Target, a peptidoglycan-binding domain-containing protein from Streptomyces: MLDSNDHRYSRATALWQLFLQAQGYYDGSIDCDFGPQTTAATAAFQRDFHLEDDGSAGPATLSVADDFLGDEGNNRDIGVYGQVAWIEIFRRVNGVYYGWINGAWRSASYTSSAGCA

Starting binder, a nanobody (VHH): QVQLVESGGGSVQAGGSLRLSCAASGTDVRIYLLGWFRQAPGKEREGVAALFVPHDITYYADSVKGRFTVSLDNAKNTVYLQMNSLKPEDTALYYCAAASKPSRYPLAPYPYDYWGQGTQVTVSA

Co-folded model of the target and the binder:
């Protein structure tokens, strides 16, 4: 669960912001802050897929987003079927997800926002 | 490769109903979208109804909401379009389409990489 109350300031939020940006819902900075702009972008994604548009990235919302992820075939790189193009912005190494956050590969974290803008 | 064959088109009077069918074959490819499109003479092809298959999410053009229903029978690999309360404005060549990649734009034609030959629907006043 990611929203304005749960893991609001985290690199997990950054990975979600990267996904929303790839889909064209979010054009703000990757600041790891599940603030009003990220909440609105989350709700817009939810509406387009007929989910409850509560602005909270819960299991149902993340399950739909997962269908847009694809393996590059090298056991590491993960692409996103974005708004108009395939975008390689995620990575999985030994079960840990990474995102291309502000110029570096940074691991997902529910508690740390290090590396955020 | 996916092959799509439409059937069920025909002529009806306004207020009538038709059910279009689209049989899919060659299904080794995972399908994320199934859609119905239509094209009237001199007009652009437009999305009518679509299904985002992994989550069974349906989409409808505003002009057909409440009158048309899209559904999938996985056992028969057949997608249906039930068309009720038909109007002369619904007259068009109807196409079935499928996409092997997901998209947030299920009623736009560009995400779809497999298309049927079309079936004619004619609604008289």
């Amino acid at each position: 669960m990611l929203d304005s109350n749960d893991h609001r300031y985290s690199r997990a939020t950054a990975l979600w912001q990267l996904f929303l940006q790839a889909q064209g819902y979010y054009d703000g900075s990757i600041d790891c802050d599940f603030g009003p702009q990220t909440t609105a972008a989350t709700a817009a994604f939810q509406r387009d897929f007929h989910l409850e548009d509560d602005g909270s990235a819960g299991p149902a919302t993340l399950s739909v987003a997962d269908d847009f992820l694809g393996d590059e075939g090298n056991n590491r790189d993960i692409g996103v079927y974005g708004q108009v193009a395939w975008i390689e912005i995620f990575r999985r190494v030994n079960g840990v997800y990474y995102g291309w956050i502000n110029g570096a590969w940074r691991s997902a974290s529910y508690t740390s926002s290090a590396g955020c803008a | 490769q996916v092959q799509l064959v439409e059937s069920g088109g025909g002529s009806v009077q306004a207020g009538g109903s038709l059910r279009l069918s689209c049989a899919a074959s060659g299904t080794d490819v995972r399908i994320y979208l199934l859609g119905w499109f239509r094209q009237a003479p001199g007009k652009e092809r437009e999305g009518v109804a679509a299904l985002f298959v992994p989550h069974d999410i349906t989409y409808y053009a505003d002009s057909v909401k409440g009158r048309f229903t899209v559904s999938l029978d996985n056992a028969k690999n057949t997608v249906y379009l039930q068309m009720n309360s038909l109007k002369p404005e619904d007259t068009a060549l109807y196409y079935c389409a499928a996409a092997s990649k997901p998209s947030r734009y299920p009623l736009a034609p560009y995400p779809y990489d497999y298309w049927g030959q079309g079936t004619q629907v004619t609604v008289s006043a």

The site comprised target helix residues Q23, D48, F49, S63, V64, D67 and F68, and loop residues G24, Y25, H50 and Y81 to A85. In the starting binder, R30 of CDR1 paired with target D67, CDR2 lay across F49, H50 and the S63–F68 stretch, and CDR3 reached Q23, Y25, D48 and the Y81 loop. Numbering is sequential along each chain and follows no antibody scheme. All structures and binding outcomes were computed, and none came from an assay.

The first mutant combined T58→G in CDR2 with R104→A in CDR3, and its predicted binding was worse than that of the starting design, the current lead. Binder R104 had formed a salt bridge with target D48 and hydrogen bonds to Y25 and the Q23 backbone. Alanine still touched Y25 and F49 but supplied none of these polar interactions. Glycine at 58 preserved the backbone hydrogen bond to target H50, so the missing arginine was the likelier cause.

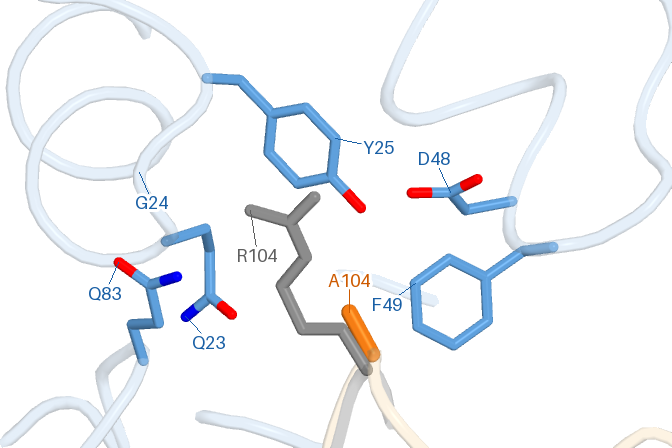
Close-up of R104→A near target Q23, Y25, D48 and F49, with the old side chain in gray, the new one in orange and target residues in blue. These views use one predicted model apiece and draw its polar contacts as dashes; the text follows the consensus of the predictions, so the two can differ.

Under I57→V and R104→P, modelled binding was far worse, and the binder could not be placed reliably. Valine shortened a CDR2 side chain that had rested against target F49 and H50. Proline removed the charge that had paired with D48 and may also have constrained CDR3. The two effects could not be separated.

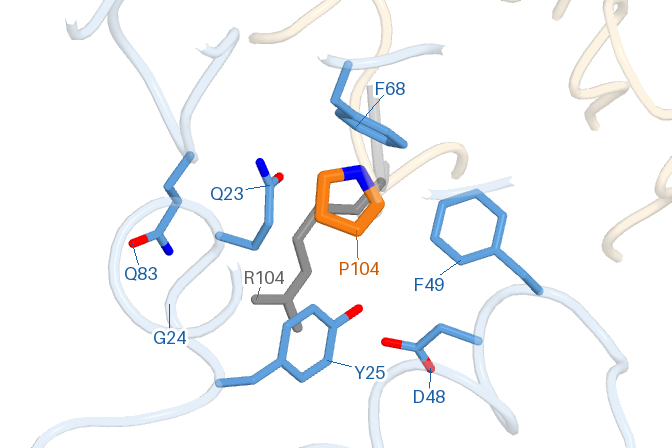
Close-up of R104→P with target Q23, Y25, D48 and F49.

The model indicated that F52→L, Y59→T and K101→F together weakened the interface. In CDR2, leucine at 52 kept target F49 but no longer reached F68, and threonine at 59 traded a hydrogen bond to the D48 backbone for one to H50. In CDR3, phenylalanine at 101 lay against target Y81 and W86. Some packing was gained elsewhere, but the salt bridge from binder R30 to D67 and the hydrogen bond from binder Y105 to Q83 disappeared. The new contacts apparently did not offset the losses.

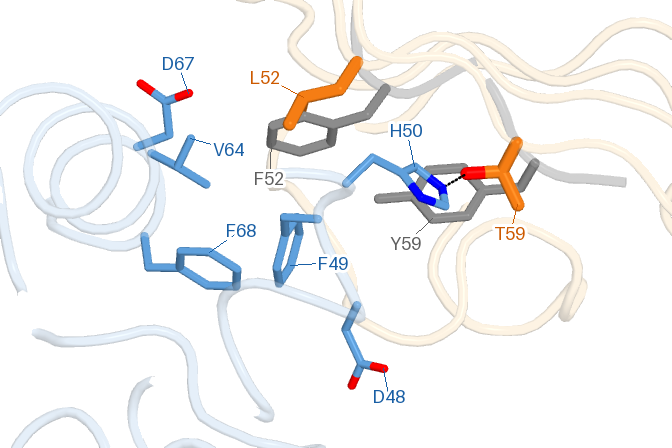
Close-up of F52→L and Y59→T with target D48, F49, H50 and F68.

H55→M with R104→F left the predicted hold on the target much looser, with no dependable binding geometry. Binder H55 in CDR2 had sat against target S63 and V64 while hydrogen bonding to D67. Both mutations thus replaced the polar partner of an aspartate with a nonpolar side chain, which plausibly suited this acidic site poorly.

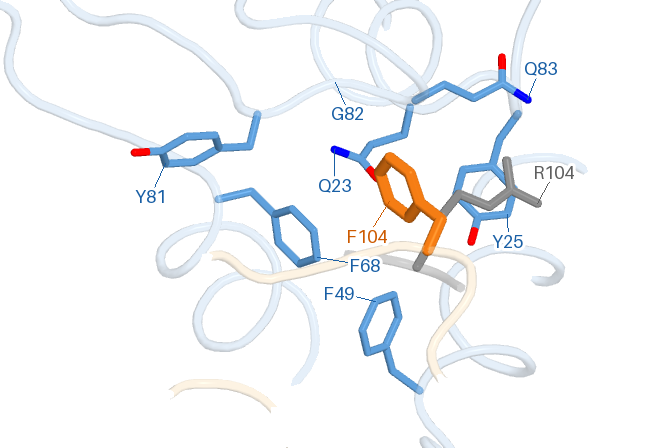
Close-up of R104→F, laid onto the earlier design's pose, with target Q23, Y25, F49 and F68.

According to the prediction, the mutant carrying F52→Y, K101→R and S103→Y bound better than the current lead. Tyrosine at 52 kept target F49 and, although it gave up F68, gained a hydrogen bond to D67. Arginine at 101 stayed against Y81 and added a hydrogen bond to the G82 backbone. At 103, where serine had only grazed F49 and F68, tyrosine settled against Q83. Binder Y32 and P102 also met D67, while R104 lost F49 and Y105 lost its hydrogen bond to Q83. Each mutation offered a plausible benefit, though none was tested alone. All three were carried forward in the new lead.

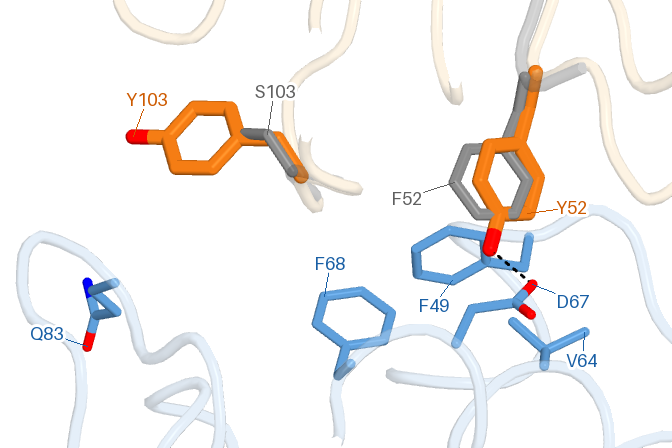
Close-up of F52→Y and S103→Y with target F49, D67, F68 and Q83.

Y32→E, Y52→W and R104→Y were evaluated together, and this binder was predicted to bind far more weakly than the current lead. Its placement was uncertain, so any explanation rested on the old contacts. Glutamate at 32 in CDR1 would have put a negative charge near target D67, tryptophan at 52 lacked the hydroxyl that had bonded to that aspartate, and tyrosine at 104 could not form a salt bridge with D48.

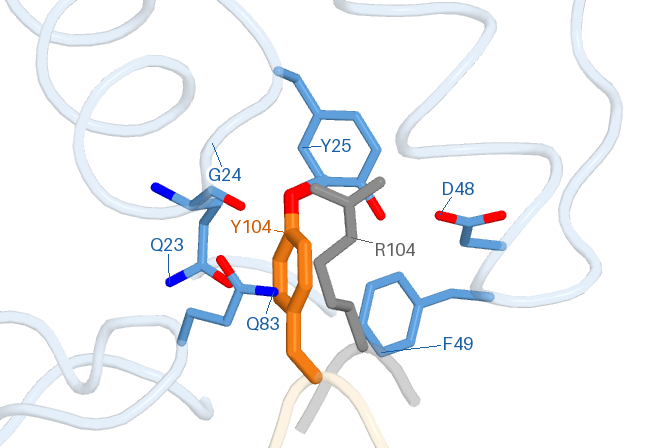
Close-up of R104→Y with target Q23, Y25, D48 and F49.

For Y52→Q with R101→S, computed binding worsened sharply, and no trustworthy complex emerged. Glutamine could still donate hydrogen bonds but had no ring to set against target F49. Serine was probably too short to lie along Y81 and reach the G82 backbone as arginine had.

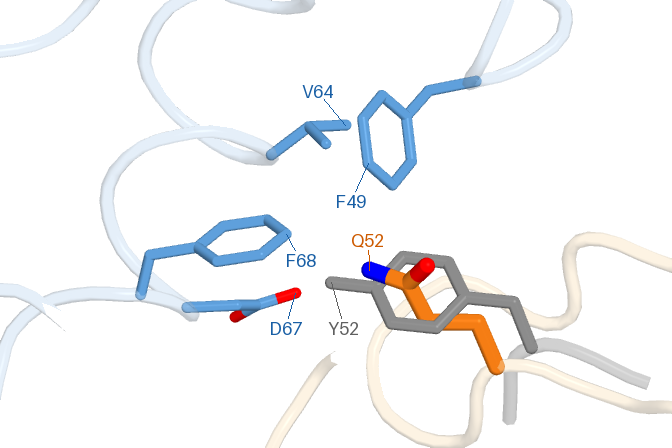
Close-up of Y52→Q with target F49, V64, D67 and F68.

Under the CDR3 mutations P106→Q and Y110→F, predicted binding was better. Proline at 106 had made no consistent contact, and glutamine only brushed target D48 and F49. Phenylalanine at 110 remained against V84 but lost the tyrosine's hydrogen bond to its backbone, and binder P102 slipped away from D67. These contacts did not explain the gain. The mutant became the current lead, retaining both mutations.

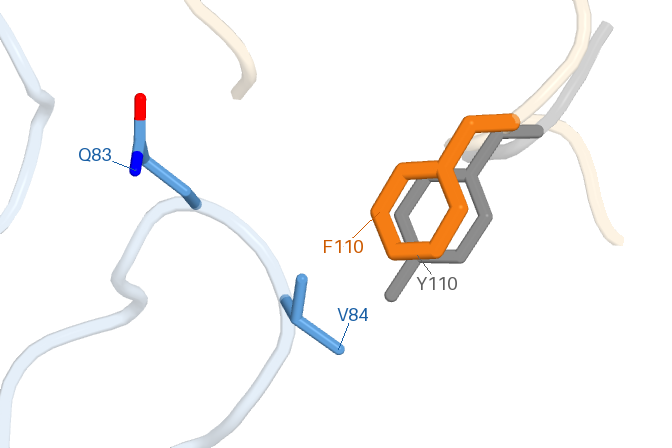
Close-up of Y110→F with target Q83 and V84.

In the model, Y52→R with R104→Y greatly weakened the interface, and the binder's position was left unresolved. Arginine at 52 might in principle have paired with target D67, but it removed the ring that had contacted both F49 and D67. Tyrosine at 104 again gave up the salt bridge to D48, along with the arginine's hydrogen bonds to the Q23 and G24 backbones. An aromatic ring and a positive charge did not appear interchangeable between these positions.

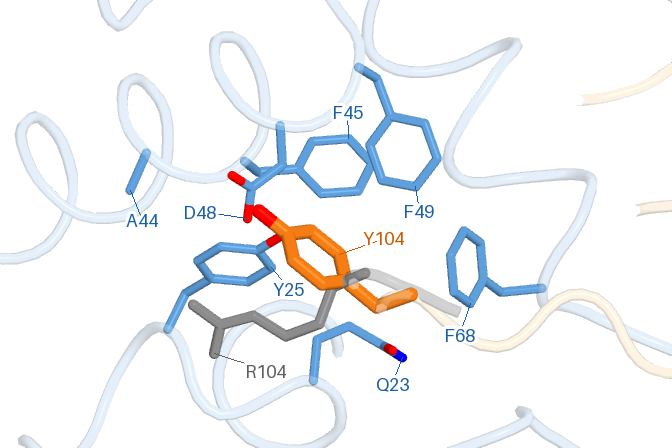
Close-up of R104→Y, laid onto the earlier design's pose, with target Q23, Y25, D48 and F49.

Y32→F and Y52→N left the modelled hold looser than that of the current lead. Phenylalanine at 32 made fuller contact with target D67 than tyrosine had, and binder P102 returned to that residue. Asparagine at 52, however, scarcely reached F49 and lost both the packing and the hydrogen bond with D67. The smaller side chain at 52 was therefore the more probable cause.

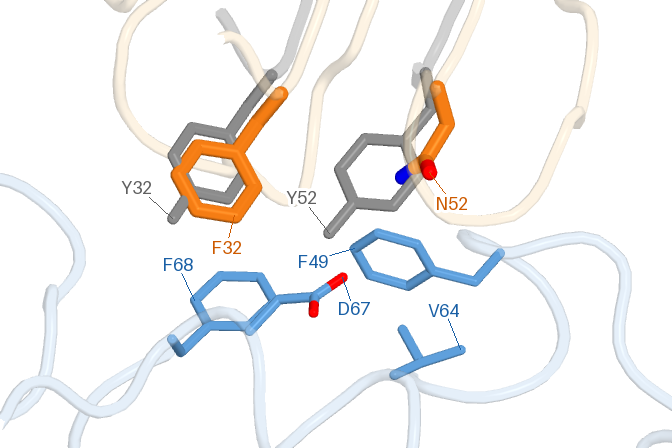
Close-up of Y52→N and Y32→F with target F49, V64, D67 and F68.

The mutant with R30→S and Y52→F was predicted to bind worse than the current lead. In that lead, binder R30 had touched target D67 only lightly, and serine made no lasting contact. Phenylalanine at 52 preserved the packing against F49 and D67 but could not hydrogen bond. This suggested that the tyrosine hydroxyl mattered, although removing a positive charge near D67 may also have contributed.

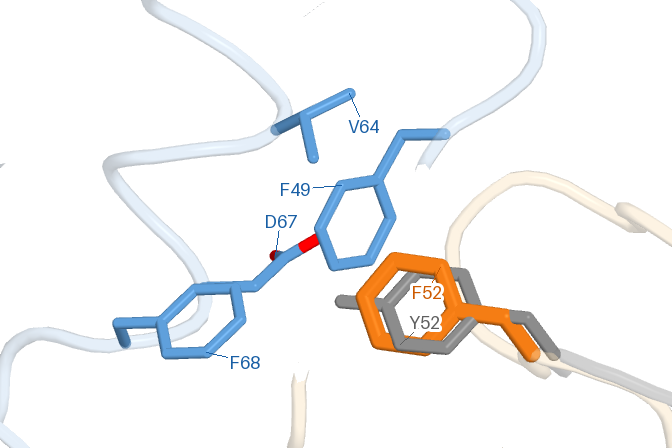
Close-up of Y52→F with target F49, V64, D67 and F68.

L33→A in CDR1 and A108→R in CDR3 were evaluated next, and this binder was expected to bind more strongly than the current lead. Neither position made sustained contact with the target before or after mutation. Elsewhere, binder R101 gained a hydrogen bond to the target V84 backbone, while F110 drew back from V84. Any benefit was presumably indirect, perhaps a shift in how CDR3 sat. Both mutations were kept, making this the new lead.

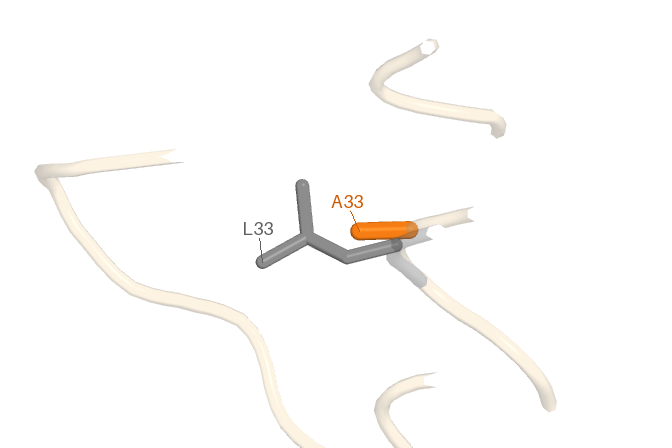
Close-up of L33→A, with no target residue near enough to be drawn.

With P102→F and F110→I, predicted binding fell steeply, and the model gave no reliable arrangement of the complex. Binder P102 had nestled against target F68 and Y81, whereas F110 had only skimmed Q83 and V84. Replacing the compact, rigid proline may have disturbed the loop or its fit against those rings, though an effect of isoleucine at 110 could not be excluded.

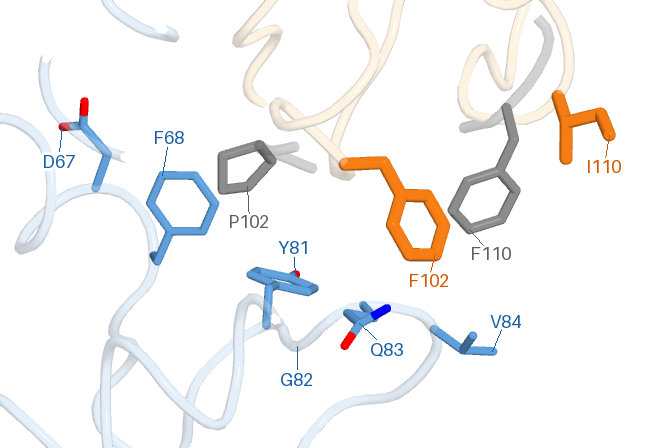
Close-up of P102→F and F110→I, laid onto the earlier design's pose, with target F68, Y81, Q83 and V84.

Under R101→F and P102→I, computed binding was far worse. Isoleucine at 102 kept target F68 and Y81 and added D67. Phenylalanine at 101, however, made no stable contact, forfeiting the arginine's packing against Y81 and its hydrogen bonds to the G82 and V84 backbones. The salt bridge from binder R30 to D67 was also lost. Extra nonpolar contact at 102 seemed a poor exchange for these interactions.

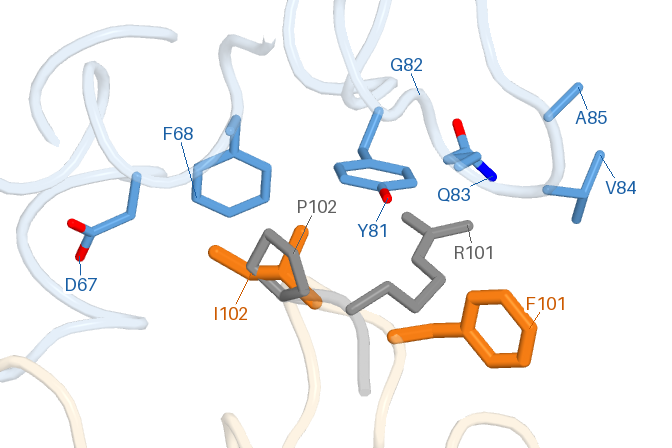
Close-up of P102→I and R101→F with target D67, F68, Y81, G82 and V84.

The model indicated that Y52→H with Y59→N weakened the interface greatly. Histidine at 52 still hydrogen bonded to target D67 but lay against F68 instead of F49. Asparagine at 59 lost the tyrosine's contact with H50 and its hydrogen bond to the D48 backbone. Binder H55 gained a hydrogen bond to S63 and Y103 reached Y81 and A85, but R30 lost its salt bridge and R101 its backbone hydrogen bonds. Keeping a bond from 52 to D67 was evidently insufficient amid this wider rearrangement.

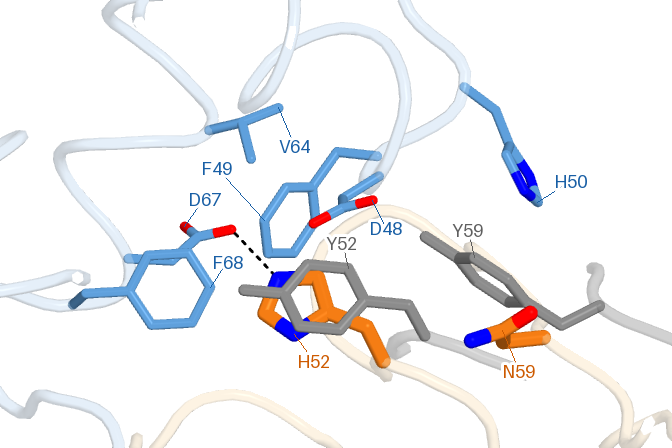
Close-up of Y52→H and Y59→N with target D48, F49, H50, D67 and F68.

The best design overall carried L33→A, F52→Y, K101→R, S103→Y, P106→Q, A108→R and Y110→F. It was predicted to bind far better than the starting design, with a confidently modelled interface.

Final binder: QVQLVESGGGSVQAGGSLRLSCAASGTDVRIYALGWFRQAPGKEREGVAALYVPHDITYYADSVKGRFTVSLDNAKNTVYLQMNSLKPEDTALYYCAAASRPYRYQLRPFPYDYWGQGTQVTVSA

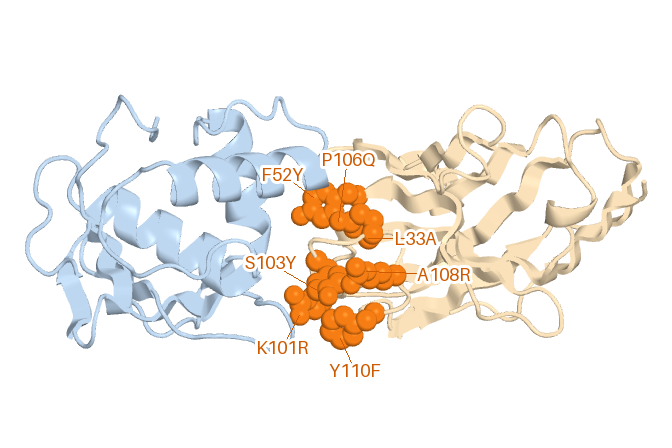
The whole final complex, with the target in pale blue, the binder in pale orange and side chains that differ from the start as orange spheres.

Taken together, the predictions favored a binder that met the target's aspartates and exposed backbone with polar groups while covering the neighboring aromatic rings. Around target D67, the preferred binder residues were R30 for a salt bridge, H55 for a hydrogen bond, Y32 and P54 for packing, and a tyrosine at 52, which both bonded to D67 and covered F49. Along target D48 to H50, they were a hydrophobic I57, a backbone hydrogen bond from 58 and the long aromatic reach of Y59. In CDR3, the predictions favored arginine at 104 for D48, Y25 and Q23, arginine at 101 for Y81 and the G82 and V84 backbones, a compact proline at 102 for F68 and Y81, and tyrosine at 103 for Q83. A33, Q106, R108 and F110 accompanied predicted gains without clear direct roles.

The changes to avoid were uncharged replacements for R104, short or nonpolar side chains at 101, bulkier ones at 102, smaller ones at 59, and any tested departure from tyrosine at 52. Because every mutant carried several mutations, these single-position preferences remained inferences.